Side-chain requirements for a nanobody against an Okeania PH domain-containing protein

The site on this PH domain-containing protein, from an unclassified Okeania, poses a problem of mixed chemistry. Its strands and loops set tyrosines and leucines among histidines and charged residues, so a binder must cover nonpolar surface while satisfying the polar groups nearby.

Target sequence: MTNINLPAGNLTLKLISKEPKNPRWISVFIQTDKEMIELGAEGDSDIVERFSSFLNLDIPLHEERTHIKNGVVYTTILLLSELHTAIYGIRKSGNVEIYFQNGMNLQSIATINLSQEECNVWIQKLNDLLN

Starting nanobody: EVQLVESGGGVVQPGGSLRLSCVASRIPYILPFVAWYRQTPGNQRDWLATIIFDFLIDYADSVKGRFTVSRDNAKNTVYLQMNSLRPEDTALYYCRDQVLGYWGQGTLVTVSS

Folding the sequences together gives this model.
């Protein structure tokens, strides 16, 4: 079990296995230049599956749990346990946006933009959680 | 597990209005992604409208301009305001949690002269 850093410009999404007796339970943080914000936790397989499905731009999302308008795909990536951060994604032409909001009051925590190449890097790093 | 309960259905005249409610309970968070559907006997459920938090509201062409989705986050409730109702709007109306796929039980709307 490892600590995974997913960089996006001046932000980093950090995935940390901090409990040795529960190594598959992953704490999720946003790291900025000034602070580290706890977002909650979730199982490693759910994190990897939900993020990788969204980030793989070569594979269309045709699930009932997505919404498509004018070629733009909207989906909820994950609802984290413990602090209930909502993580949702928007696929646009050639890039994605990922939004992090407090699920209890909808206050925005962070927004991340990724190019296709950055999505591929994130997918590769996410797979390290399962190994 | 989330529980969704629709209410506000009833019988109205053509040209009338109704407001449906979808109350989400048994969860500590606000439902981020909710959609409205309707179903007539012998047919599949038809999508009507989607609301995702505060950044997307979308409508099927058949109801655009007549139906409006809104939300009250303090009550964890999504509304469907239906105006200028027509006989073809007669159906069982459902809300759905689009993240986990749970459905409400439905509320019946009848538009008849």

All structures and binding outcomes here are predictions from modeled interfaces, not measurements. Residues are numbered sequentially along each chain, without an antibody numbering scheme. Each candidate is made from, and compared with, the parent sequence, meaning the best design so far. All mutations are in the binder.

Candidate 1 combines I30L and D58Y. In CDR1, Ile30 shares a backbone hydrogen bond with target Gly103 and packs against Leu106. In CDR2, Asp58 hydrogen-bonds to target His67 and forms a salt bridge with Lys69. The predicted interaction loses much of the parent's strength. No reliable pose emerges. Losing the carboxylate may be costly, but this pair cannot separate the two mutations.

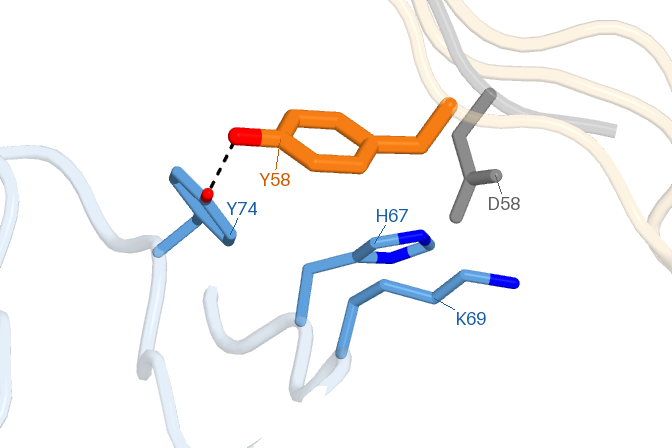
D58Y beside target His67, Lys69 and Tyr74, with the old side chain gray, the new one orange and target residues blue. Each close-up shows one of several predicted models, with close polar atoms joined by dashes; some don't hold up in repeat predictions, and the text doesn't count them.

Candidate 2 combines Y29Q and L56H. Tyr29 in CDR1 rests on target Leu79 and His84, and Leu56 in CDR2 on target His67 and Tyr74. Predicted affinity is far lower than the parent's. The binder cannot be placed with confidence, possibly because both mutations put polar groups into packing positions.

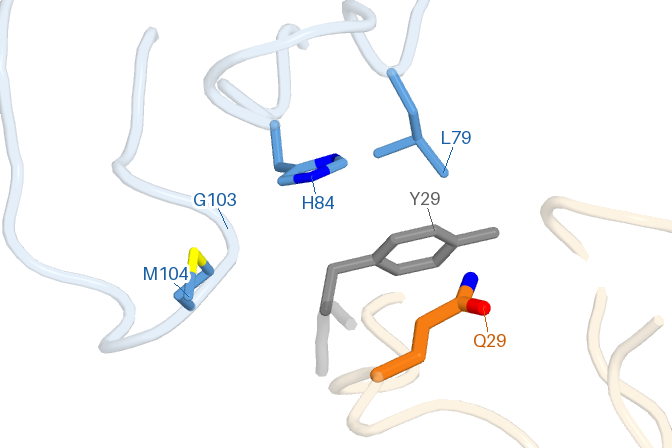
Y29Q, overlaid on the parent's pose, with target Leu79, His84, Gly103 and Met104.

Candidate 3 combines P32I and F53P. Pro32 in CDR1 touches target Leu79, while Phe53 in CDR2 covers target Ala86, Tyr88, Gln101 and Leu106. Relative to the parent, the pair lowers predicted affinity. Ile32 only grazes the target. Pro53 keeps Leu106 and makes a backbone hydrogen bond to Gln101, but leaves Ala86 and Tyr88. Binder Ile30 also loses its backbone bond, suggesting that CDR1 is displaced.

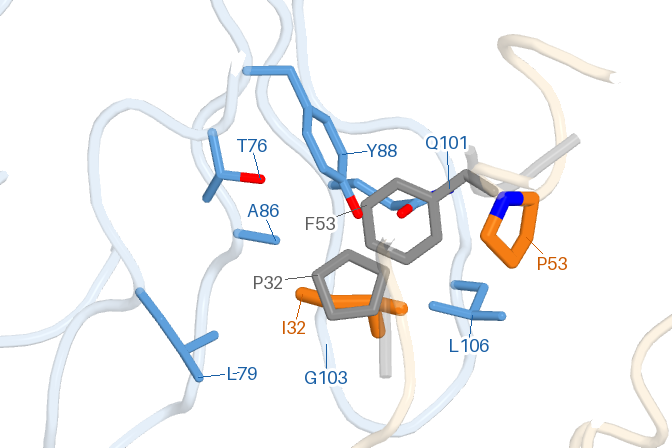
F53P and P32I with target Leu79, Tyr88, Gln101 and Leu106.

Candidate 4 carries I57F, at a CDR2 residue that scarcely reaches target Lys69. This binder is expected to hold about as well as the parent, which is retained. Phe57 is equally peripheral, so its ring probably finds little to pack against.

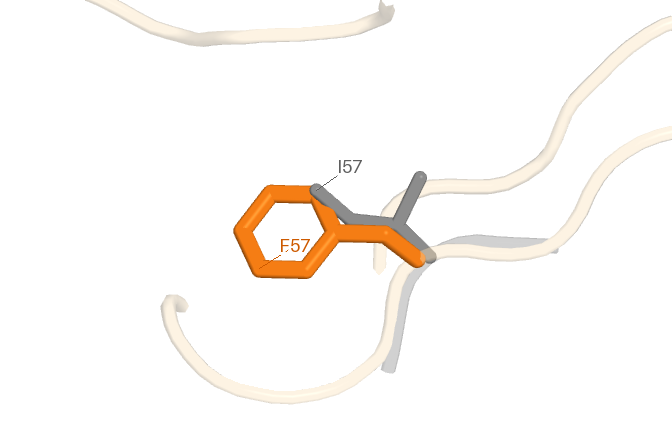
I57F, with no target residue close enough to be drawn.

Candidate 5 combines F53Y and F55S. Phe53 covers the target patch around Tyr88 and Leu106, and Phe55 in CDR2 contacts target Tyr74, Tyr88 and Ile90. The computed verdict is reduced binding. Tyr53 keeps most of the old contacts and adds Ile90, whereas Ser55 merely brushes Ile90 and Tyr99. Serine may offer too little nonpolar surface, though the new tyrosine hydroxyl could also be responsible.

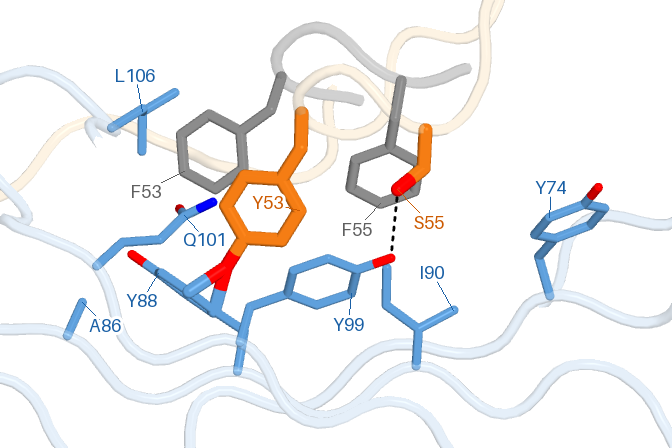
F53Y and F55S with target Tyr74, Tyr88, Ile90, Tyr99 and Gln101.

Candidate 6 combines P32V and F33W in CDR1. Pro32 touches target Leu79, and Phe33 lies along target Arg65, Thr66 and His67. The modeled interaction loses strength against the parent. Val32 reaches Tyr88 and Leu106, and Trp33 moves to Tyr74, Thr75, Thr76 and Tyr88. The added bulk may shift the loop, since binder Pro28, Tyr29 and Ile30 each lose an interaction.

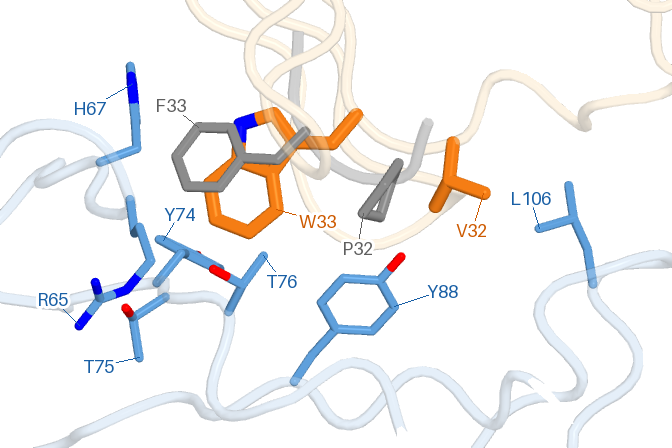
F33W and P32V with target Arg65, His67, Tyr74, Tyr88 and Leu106.

Candidate 7 carries L56F, replacing the leucine that sits against target His67 and Tyr74. Its affinity appears far lower than the parent's in the model. No dependable pose is found. Phenylalanine is also nonpolar, so the position probably selects for shape as well.

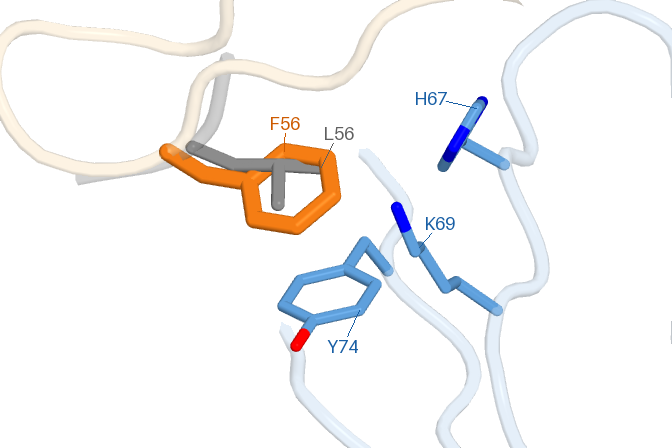
L56F with target His67, Lys69 and Tyr74.

Candidate 8 carries F55V, removing the ring that contacts target Tyr74, Tyr88 and Ile90. With the parent as the baseline, the mutation raises predicted affinity. Val55 keeps only Tyr74, while binder Ile30 gains target Asn105 and binder Arg96 loses its packing on Glu64. These contacts do not readily explain the gain, though a compact nonpolar group may seat more easily. This candidate becomes the parent sequence.

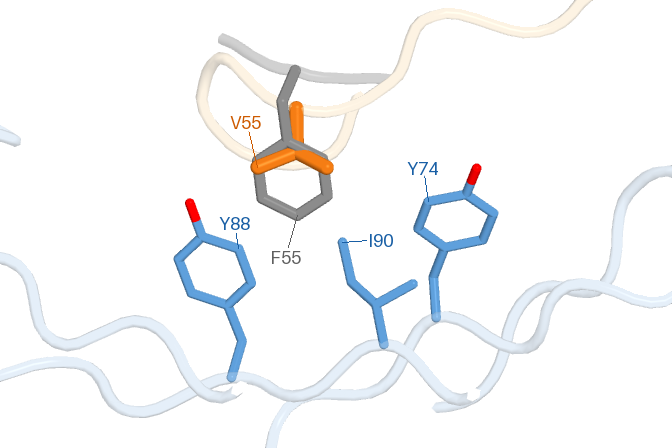
F55V with target Tyr74, Tyr88 and Ile90.

Candidate 9 carries V99L, at a CDR3 residue packed against target Thr76 and Leu79. This binder is predicted to hold less well than the parent. Leu99 keeps both partners, and binder Gln98 gains a hydrogen bond to the target's Glu64 backbone, so the contacts leave the loss unexplained.

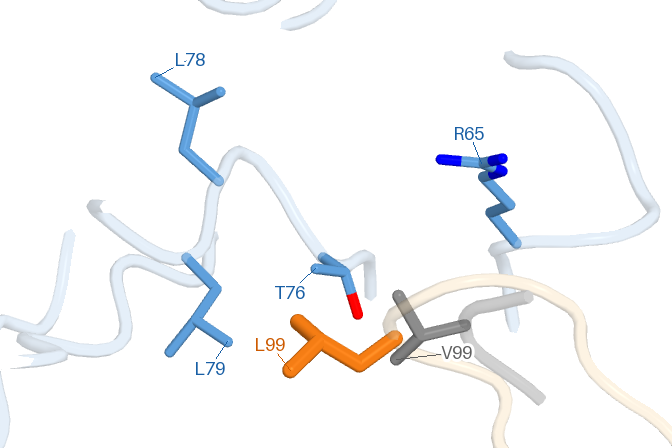
V99L with target Arg65, Thr76, Leu78 and Leu79.

Candidate 10 carries P32A, where the proline now only skims target Leu79. The computed verdict is improved binding. Ala32 packs against target Leu106, and binder Phe33 trades Arg65 and Thr66 for Tyr74. A small residue without proline's ring may let CDR1 settle, in a way that bulkier isoleucine and valine might not. This candidate becomes the parent sequence.

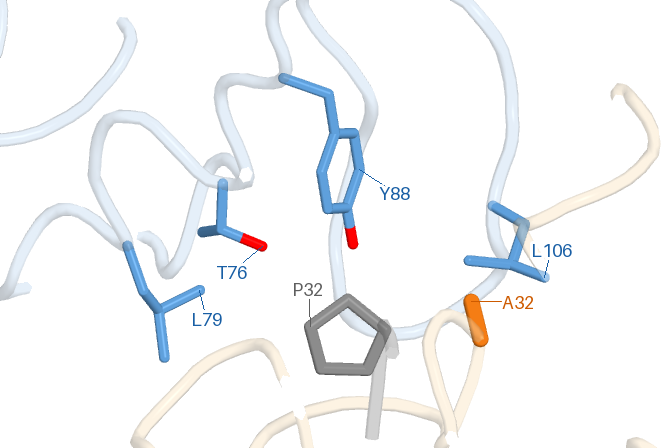
P32A with target Thr76, Leu79, Tyr88 and Leu106.

Candidate 11 carries R96I. Arg96 in CDR3 lies against target Glu64 and hydrogen-bonds to its backbone. The predicted interaction is far weaker than the parent's. Ile96 makes no persistent contact, probably because it lacks the reach and the hydrogen-bond donors to engage this acidic residue.

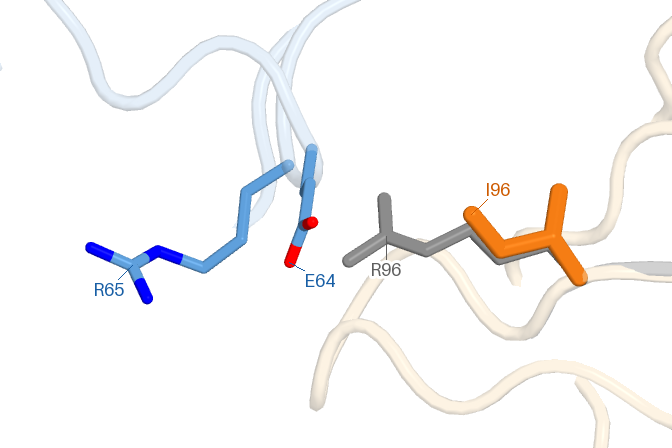
R96I with target Glu64 and Arg65.

Candidate 12 carries I30V. Ile30 bonds through its backbone to target Gly103 and packs along Met104, Asn105 and Leu106. Modeled affinity is far lower than the parent's. Val30 still touches that loop but loses the hydrogen bond and Asn105, and binder Pro28 leaves target His84. The shorter side chain may fail to hold the two backbones in register.

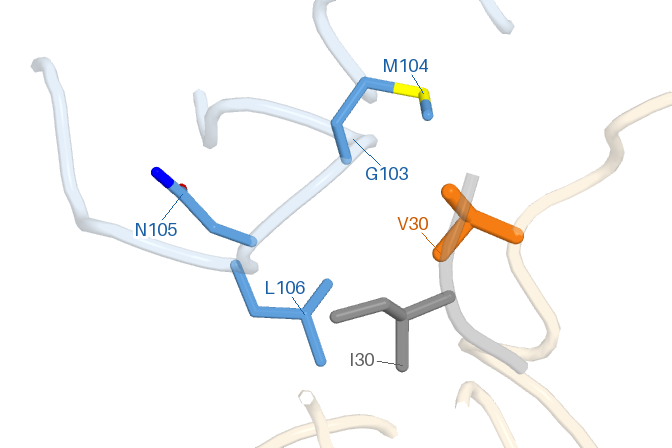
I30V with target Gly103, Met104, Asn105 and Leu106.

Candidate 13 carries R96N, at the arginine that engages target Glu64. Against the parent, the mutation sharply lowers predicted affinity. Asn96 forms no lasting contact, and binder Ile30 loses its backbone bond. Polarity alone seems insufficient without arginine's length or charge.

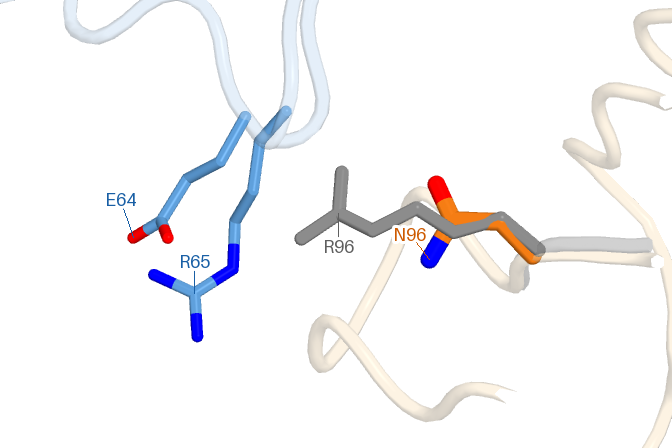
R96N with target Glu64 and Arg65.

Candidate 14 combines I52L and F53L in CDR2. Ile52 contacts target His67 and Tyr74, and Phe53 now rests only on target Tyr88. This binder is expected to hold better than the parent. Leu52 spans Tyr74 and Tyr88, and Leu53 reaches Tyr88, Gln101 and Leu106. Binder Ile57 gains a backbone hydrogen bond to target Lys69, although Asp58 loses its salt bridge. The leucines may fit this surface more closely, but neither can be credited alone. Both pass into the new parent sequence.

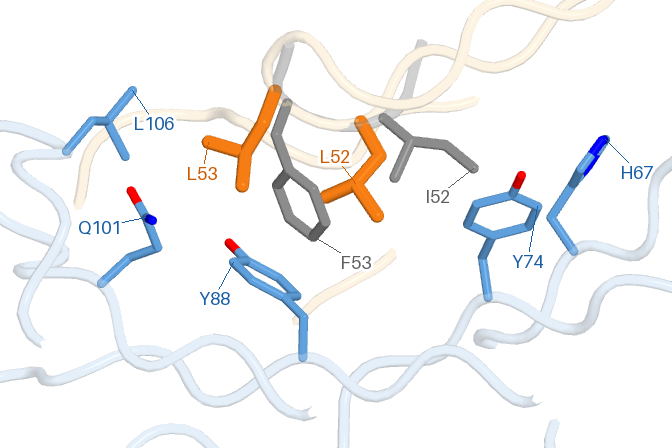
F53L and I52L with target His67, Tyr74, Tyr88, Gln101 and Leu106.

Candidate 15 carries L56P, where the leucine now contacts target His67, Lys69 and Tyr74. The computed verdict is greatly reduced binding. The pose is uncertain, as with the ring-bearing histidine and phenylalanine here. Proline probably cannot reproduce leucine's fit and may also distort CDR2.

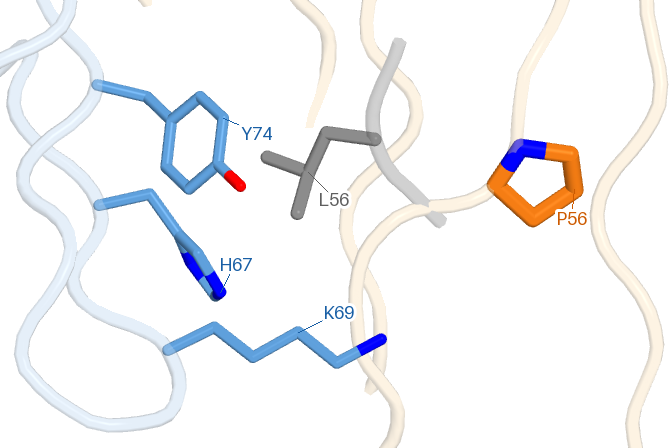
L56P, overlaid on the parent's pose, with target His67, Lys69 and Tyr74.

Candidate 16 carries I30L alone, at the residue lying along the target loop from Gly103 to Leu106. The predicted interaction keeps roughly the strength of the parent, which is retained. Leu30 preserves the backbone bond and the packing, so size seems to matter more than branching. This points to D58Y as the liability in candidate 1, although the parent has since changed.

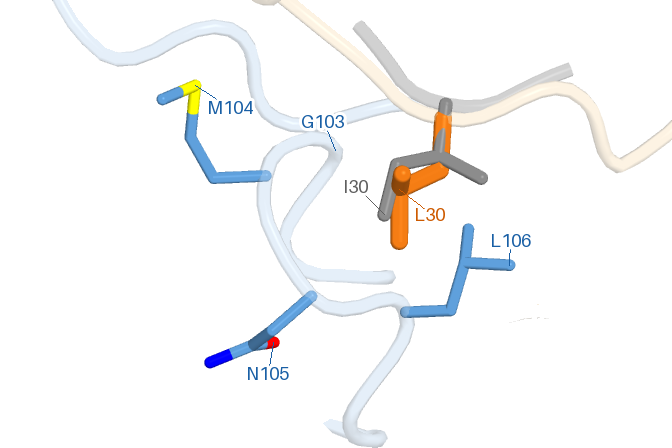
I30L with target Gly103, Met104, Asn105 and Leu106.

Candidate 17 combines L52A and D58Y. Leu52 spans target Tyr74 and Tyr88, while Asp58 hydrogen-bonds to target His67 and touches Lys69. Affinity appears far lower than the parent's in the model. No credible pose results. Lost packing at position 52, a lost hydrogen bond at position 58, or both could account for this.

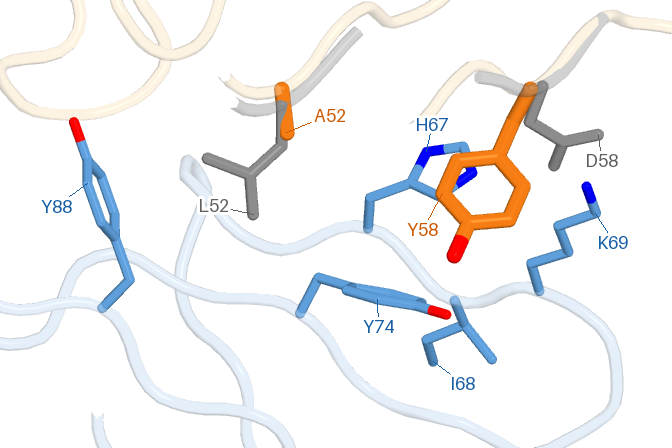
D58Y and L52A, overlaid on the parent's pose, with target His67, Lys69, Tyr74 and Tyr88.

The best design overall is candidate 14, which carries P32A, I52L, F53L and F55V. Its interface is modeled with confidence, and it is predicted to bind far better than the starting nanobody.

Final sequence: EVQLVESGGGVVQPGGSLRLSCVASRIPYILAFVAWYRQTPGNQRDWLATILLDVLIDYADSVKGRFTVSRDNAKNTVYLQMNSLRPEDTALYYCRDQVLGYWGQGTLVTVSS

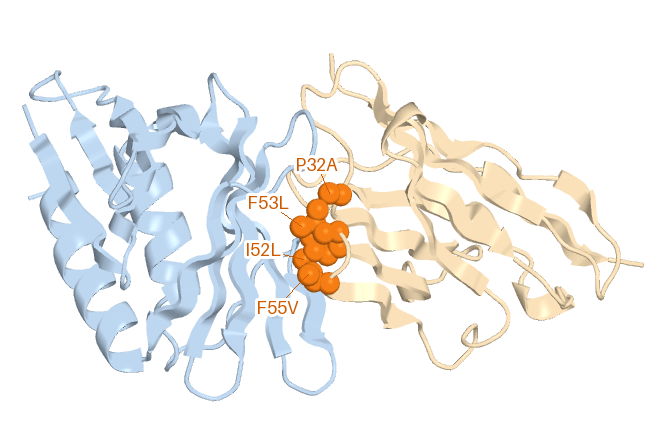
The final complex, with the target pale blue, the binder pale orange and the side chains that differ from the start as orange spheres.

For this target, the predictions favor moderately sized aliphatic side chains in CDR2. Leucines at binder positions 52, 53 and 56 cover the target surface around His67, Tyr74, Tyr88 and Leu106, with valine at 55 beside target Tyr99. In CDR1, they favor alanine at 32 and isoleucine or leucine at 30, where the backbone bonds to target Gly103. Binder Tyr29 and Phe33 add aromatic packing, and valine is preferred to leucine at 99, against target Thr76 and Leu79.

The favored polar anchors are binder Arg96 at target Glu64 and, on less direct evidence, binder Asp58 at target His67. The predictions argue against shortening residue 30, replacing Arg96 with a short neutral residue, or placing a ring at 56. Tyrosine at 58 and bulky residues at 32 are also suspect, though each appears only in paired mutations.